# Mutations in a minibinder against a Desulfonauticus response regulator

The target was a response regulator receiver domain-containing protein from Desulfonauticus.

Target sequence: MIISTILIVDDEKDYLSALAERLELRGYLCLKSINGEQAIKIIKEKKPDLVLLDLKMPGISGIEVLKWIYENHPNLPVFIITGHGSTKEKELCLELGAKEYLNKPVDFQKLLQKIRELE

Starting binder, 72 residues: QSLFEEFRAIYRLARKKAKEGKITPEEGKEYIQMLYSILPNMNASEDLKQLLIEMIYDLEEEIERFFAQQNQ

Computed backbone of the complex, before any changes:
Amino acid sequence: MIISTILIVDDEKDYLSALAERLELRGYLCLKSINGEQAIKIIKEKKPDLVLLDLKMPGISGIEVLKWIYENHPNLPVFIITGHGSTKEKELCLELGAKEYLNKPVDFQKLLQKIRELE
Amino acid sequence: QSLFEEFRAIYRLARKKAKEGKITPEEGKEYIQMLYSILPNMNASEDLKQLLIEMIYDLEEEIERFFAQQNQ
């Protein structure tokens, strides 16, 4: 598997922009979404190779987006990146096919390592 | 223009000058100090501030690699 295009989903616009820039400096093409509804639209239209998904967003939640991906694009890898993490939420995300579950603040070197493990 | 946008502008300028070989070691240190000076006044989440600190580390390493290559 080759990871070229990464969709980042997070409602904090500046965090989203900064993380995208960092990944782009490593050679990835980043797509950005500030909510779950836009994320689903981008997935349908652009077919990214990886989704980095925050759980807590206004509107539909990251878990709802993850469920939708699980049902409609089961081969699309999803990394959960969240500041909120109960053990129950982590277990649910993994059951819904999340490849990784990472707590904020995200260790960028660990993130890069996990992406390379998919390749 | 927000402090976040100002941080990004300075970051990009410093990277550009380093890649073009138009930066001295002293200028590199000045850019790094300027970026660190912006963070305490920035209205940003702790997650964002931590990410920006890591970006400063990346820039510092990039500048050091540039000078290490010149001294081989």

Every structure and binding outcome described here came from computation, not from experiment.

## L48R

The first mutant put L48R into helix 3 of the binder and was predicted to bind far more weakly than the starting design. L48 had rested against target D14, whereas the mutant could not be placed reliably on the target. Arginine might seem a natural partner for aspartate, but this spot probably suited a compact nonpolar side chain better. The starting design remained the running best.

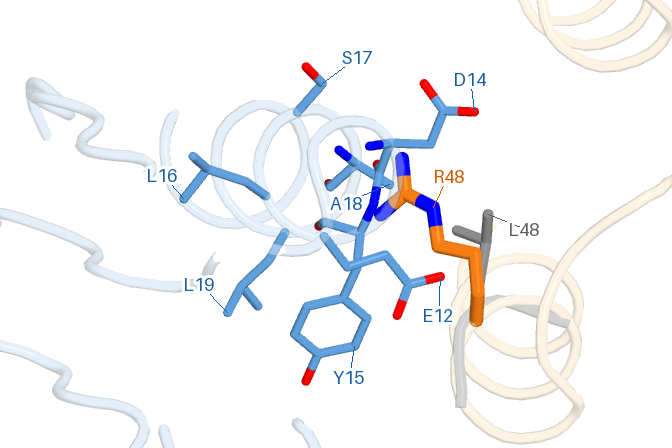
L48R laid onto the earlier design's pose near target D14, Y15 and A18, with the old side chain gray, the new one orange and target residues blue. Each close-up shows one of several predicted models, with close polar atoms joined by dashes; the discussion ignores those that don't recur across predictions.

## E54Y

With E54Y in helix 3, computed binding went down. The glutamate had formed a salt bridge with target R22, and the tyrosine lay against target P105 instead. Trading a charge pair for a bulky ring appeared to be a poor exchange, and the mutation was dropped.

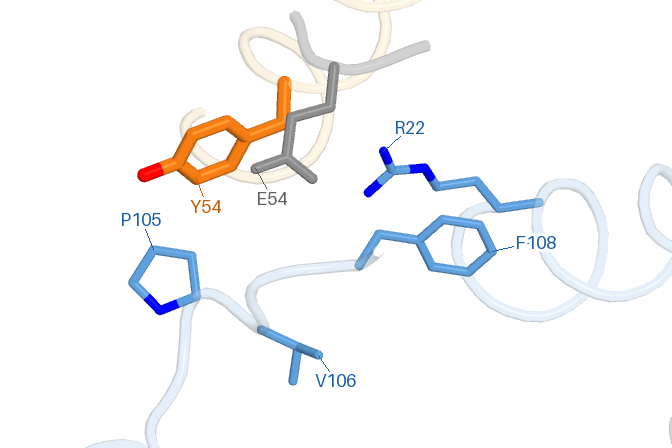
E54Y with target R22, P105, V106 and F108.

## L51A

L51A, also in helix 3, came out behind in the prediction and was not kept. The leucine had nestled among target Y15, A18, L19 and R22, while alanine only grazed target Y15 and R22. A methyl group was probably too small to fill this largely nonpolar patch.

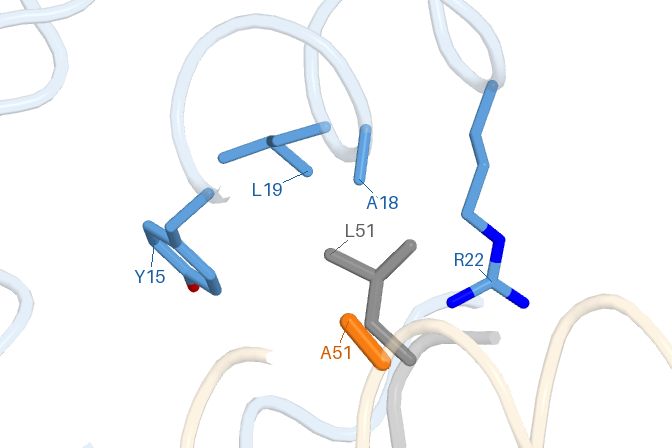
L51A with target Y15, A18, L19 and R22.

## Y11F

Y11F in helix 1 left computed binding about the same. The tyrosine had brushed target E21 and L25, and phenylalanine settled more fully against L25. The hydroxyl therefore seemed to contribute little. The running best retained Y11.

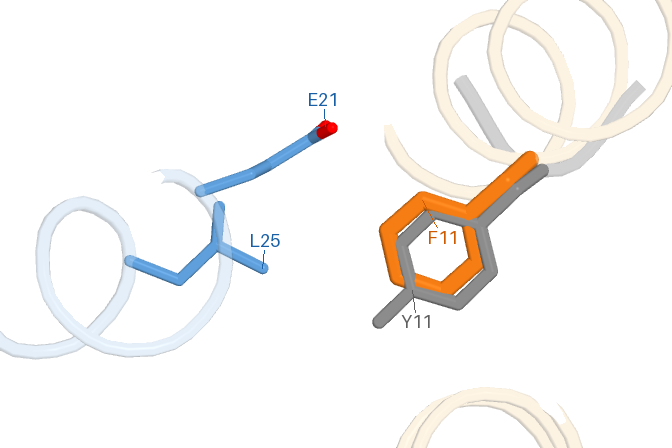
Y11F with target E21 and L25.

## R15Y, E46P and E54D

This mutant combined R15Y in helix 1 with E46P and E54D in helix 3, and it was predicted to bind far more tightly. The binder's new Y15 leaned on target L25, as the arginine had. Position 46 made no lasting contact with the target before or after. The shorter D54 gave up the salt bridge to target R22 and only skimmed R22 and V106, while binder M55 gained contact with target A18.

Tyrosine may have offered L25 a better nonpolar surface, and proline may have steadied the start of helix 3, but no mutation was tested alone to earn the credit. All three were carried forward in the new running best.

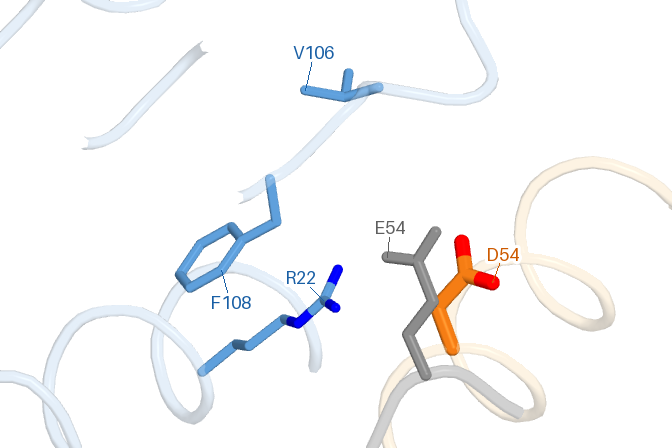
E54D with target R22, V106 and F108.

## Y11A

Computed binding fell sharply with Y11A in helix 1, so the tyrosine stayed. Its light contact with target L25 disappeared, and binder M55 lost its contact with target A18. Since phenylalanine had been tolerated earlier, the ring may have mattered chiefly as a support for neighboring interface residues.

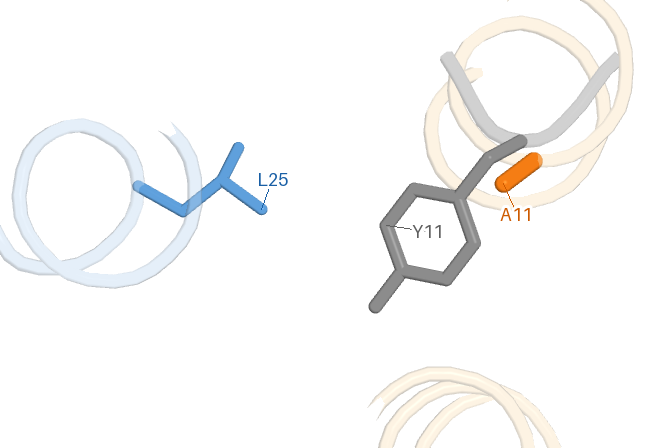
Y11A with target L25.

## R8K, Y11L and S45W

R8K and Y11L in helix 1, together with S45W in a loop, came out far behind in the prediction. Position 8 exchanged its salt bridge with target E21 for a hydrogen bond to target S17, and L11 still only brushed target L25. W45 lay against target E12, replacing the serine's hydrogen bond. Elsewhere, binder L51 gained contact with target R22 and binder M55 with target E21, but binder D47 parted from target Y15.

The altered polar contacts or the missing ring at position 11 could each have contributed. None of the mutations was kept.

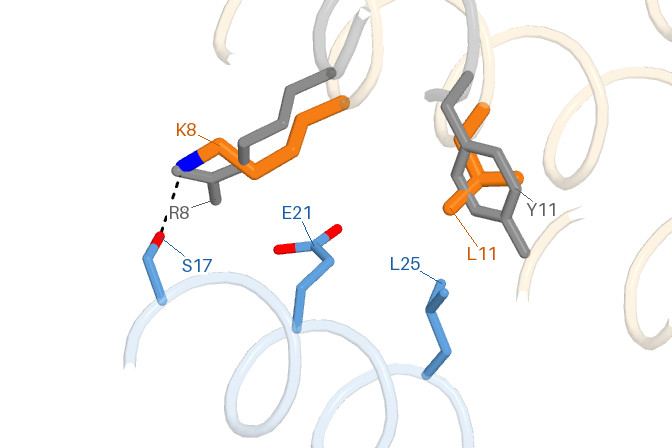
R8K and Y11L with target S17, E21 and L25.

## L52F

The helix 3 mutant L52F was predicted to bind much more weakly and was set aside. L52 had made only glancing contact with target A18, yet with phenylalanine there was no dependable model of the complex. The larger ring may have crowded the interface or disturbed the binder's own core.

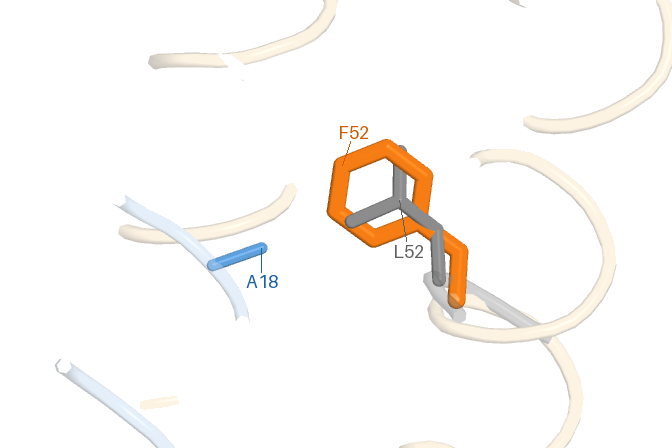
L52F with target A18.

## R8K, Y15F and M55F

When R8K and Y15F in helix 1 were joined by M55F in helix 3, computed binding went down steeply. In the running best, binder R8 had paired with target E21, binder Y15 had covered target L25, and M55 had lain across target A18 and R22. The mutant's placement was too uncertain to assign new contacts. A rigid ring may have fitted poorly where flexible methionine had been, though the other mutations could also have been responsible. All were discarded.

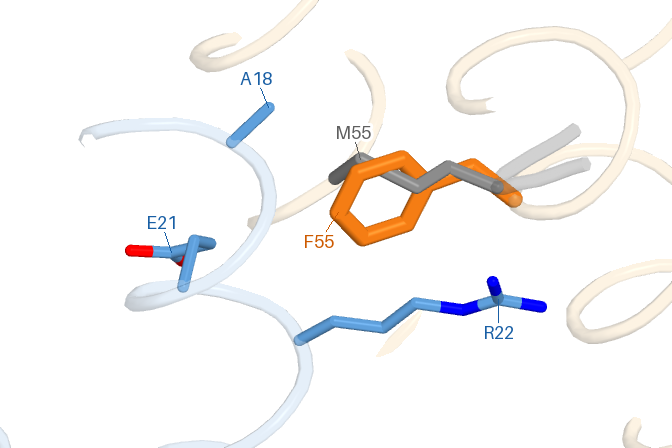
M55F with target A18, E21 and R22.

## D54A

D54A in helix 3 came out about level in the prediction. Aspartate had lightly touched target R22 and V106, and alanine kept only the faint contact with R22. A negative charge here thus seemed dispensable in this design, which suggested that bulk had been part of the trouble with E54Y. The running best kept D54.

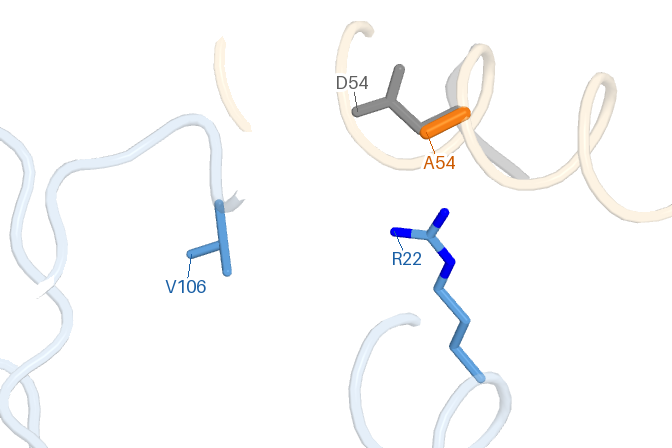
D54A with target R22 and V106.

## R12Y

The R12Y mutant, altered in helix 1, was predicted to bind about as tightly as the running best. Arginine had both lain against target E21 and formed a salt bridge with it, whereas tyrosine scarcely reached it. Meanwhile, binder R8 gained contact with target S17, binder Y11 settled onto target L25, and binder Y15 formed a hydrogen bond to target R26. These gains may have offset the lost charge pair. R12 was retained.

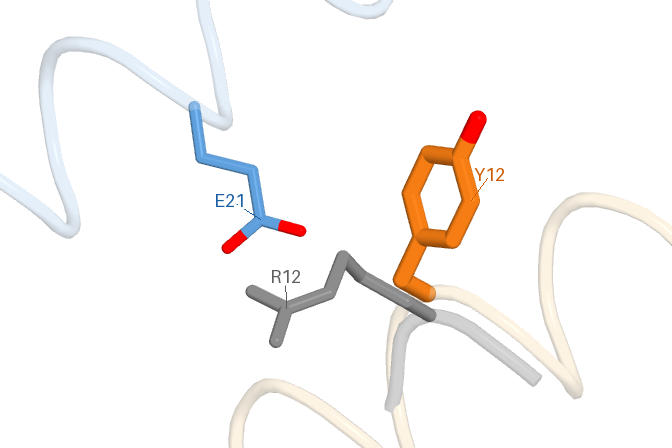
R12Y with target E21.

## F4K, L48V and M55Y

Combining F4K in helix 1 with L48V and M55Y in helix 3 sent computed binding far down. F4 had spread over target D14, S17 and A18, L48 had met D14, and M55 had met A18 and R22. No trustworthy bound arrangement emerged for the mutant. Adding a charge, shortening a leucine and introducing a large ring probably disrupted this close packing, although their separate effects were unknown. The running best was unchanged.

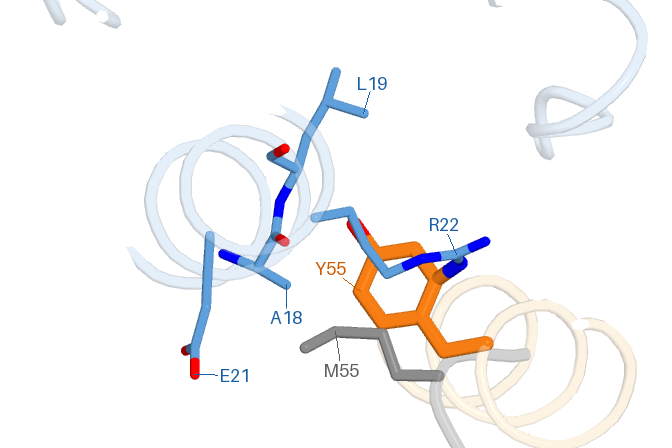
M55Y with target A18, L19, E21 and R22.

## R8F

R8F in helix 1 finished far behind in the prediction and was dropped. The salt bridge to target E21 gave way to a ring pressed against target A18 and E21, and binder Y11 made fuller contact with target L25. The extra contacts did not explain the size of the loss. Losing the charge pair and introducing a wide, rigid side chain were both possible causes.

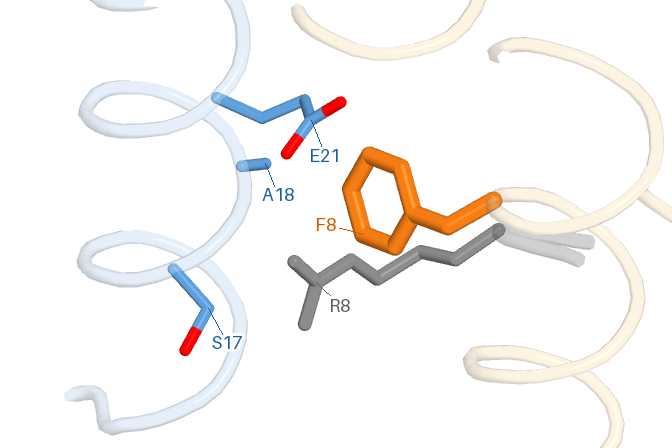
R8F with target S17, A18 and E21.

## R8M

With R8M at the same helix 1 position, computed binding went up. Methionine also gave up the salt bridge but lay along target E21, and binder M55 gained contact with E21 as well. The charge pair was therefore not essential, and shape became the likelier explanation for R8F. A slender, flexible side chain could plausibly follow the nonpolar stem of the glutamate better than a ring could. R8M was carried forward into the running best.

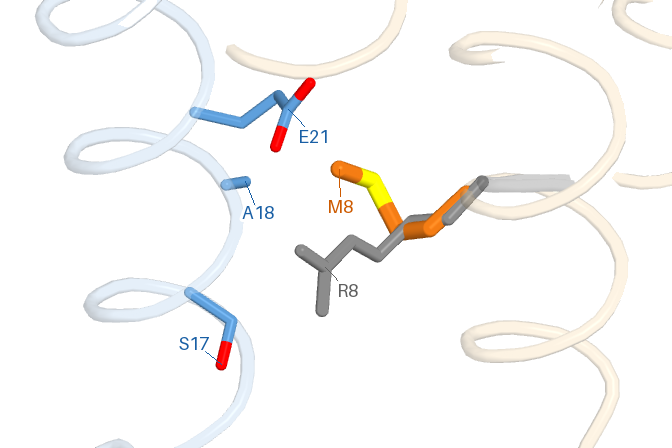
R8M with target S17, A18 and E21.

## R12A, L51K and M55Y

A mutant carrying R12A in helix 1 and L51K and M55Y in helix 3 was predicted to bind far more weakly. Beforehand, R12 had formed a salt bridge with target E21, L51 had sat among target Y15, A18 and L19, and M55 had spanned target A18, E21 and R22. The mutant had no reliable position on the target. Burying lysine in a nonpolar patch was a plausible cause, but its effect could not be separated from the others. None was kept.

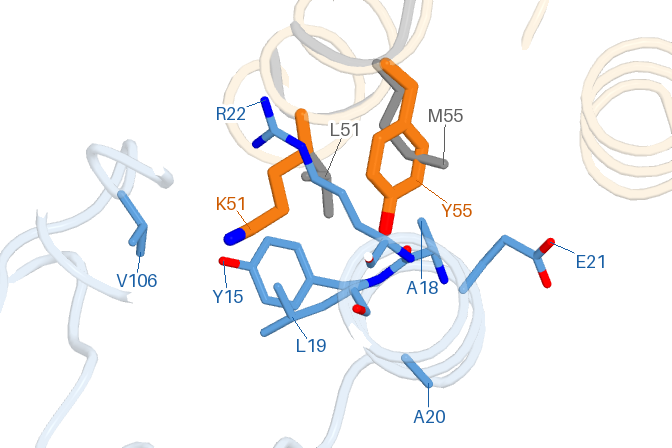
M55Y and L51K laid onto the earlier design's pose, with target Y15, A18, L19, E21 and R22.

## Y15W, S45E and Q50R

Together, Y15W in binder helix 1, S45E in the loop and Q50R in helix 3 came out behind in the prediction. W15 maintained the contact with target L25, as R50 did with target P105. E45, however, lost the serine's hydrogen bond to target E12 and found no stable replacement. Binder D47 also lost contact with target Y15, while binder L51 gained contact with target R22.

Repulsion between binder E45 and target E12 may have loosened the loop, though S45E was not tested alone. The running best stayed as it was.

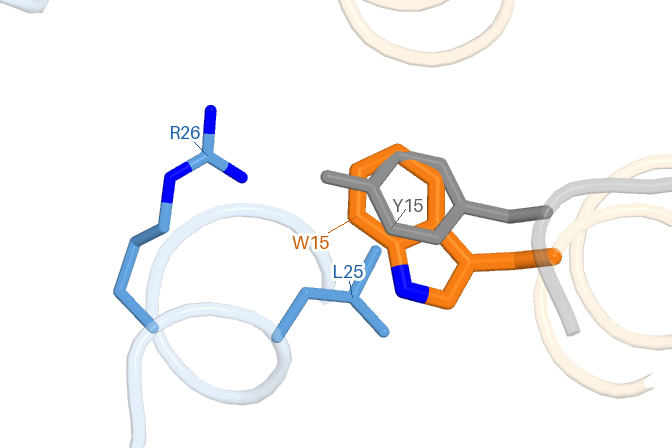
Binder Y15W with target L25 and R26.

## F4L

F4L in helix 1 lowered computed binding. Phenylalanine had covered target D14, S17 and A18, while leucine reached only D14. Binder Y11 and L51 gained packing against target L25 and R22, respectively, and binder Y15 formed a hydrogen bond to target R26. These additions apparently did not make up for the broad face of the ring, and F4 was retained.

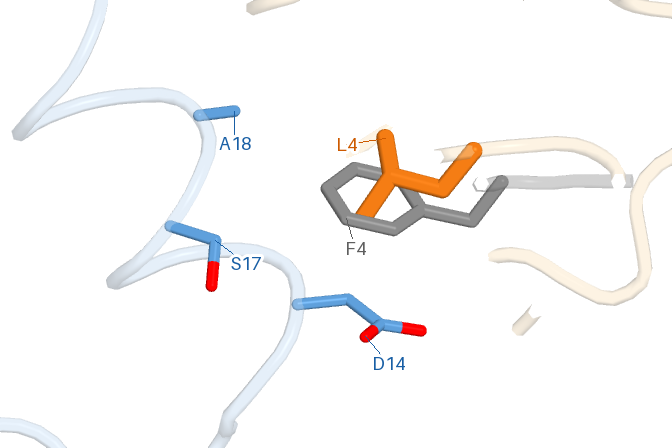
F4L with target D14, S17 and A18.

## The final design: R8M, R15Y, E46P and E54D

The best design overall carried R8M, R15Y, E46P and E54D. It was predicted to bind far more tightly than the starting design, and its interface was modeled with confidence.

Final sequence: QSLFEEFMAIYRLAYKKAKEGKITPEEGKEYIQMLYSILPNMNASPDLKQLLIDMIYDLEEEIERFFAQQNQ

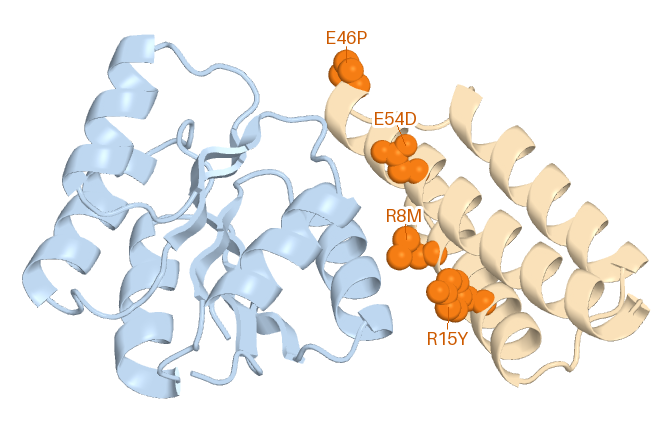
The whole final complex, with the target pale blue, the binder pale orange and the side chains that differ from the start as orange spheres.

## What this target wanted from a binder

The predictions favored nonpolar side chains on binder helices 1 and 3, fitted closely to the target's helical surface from D14 to R26. Single mutations supported a broad ring at position 4, flexible methionine at 8, and leucines at 48, 51 and 52. Position 11 did best with an aromatic ring, with or without its hydroxyl. Binder Y15 against target L25 and binder M55 across target A18, E21 and R22 completed this surface, although those positions were changed only in combinations.

In the best model, polar contacts surrounded the packing. Binder S45 formed a hydrogen bond to target E12, binder R12 paired with target E21, and binder D58 paired with target R22 and R26. Binder D47 rested against target Y15 and K104, and binder Q50 against target P105. Some charges were replaceable, since tyrosine at 12 and alanine at 54 each left computed binding about level.

The predictions disfavored bulky rings at binder positions 8, 52 and 54, arginine at 48, and the loss of substantial side-chain volume at 4, 11 or 51. Lysine at 4 or 51, rings at 55 and replacements of S45 appeared only in combinations predicted to bind more weakly, so the case for avoiding each was less certain.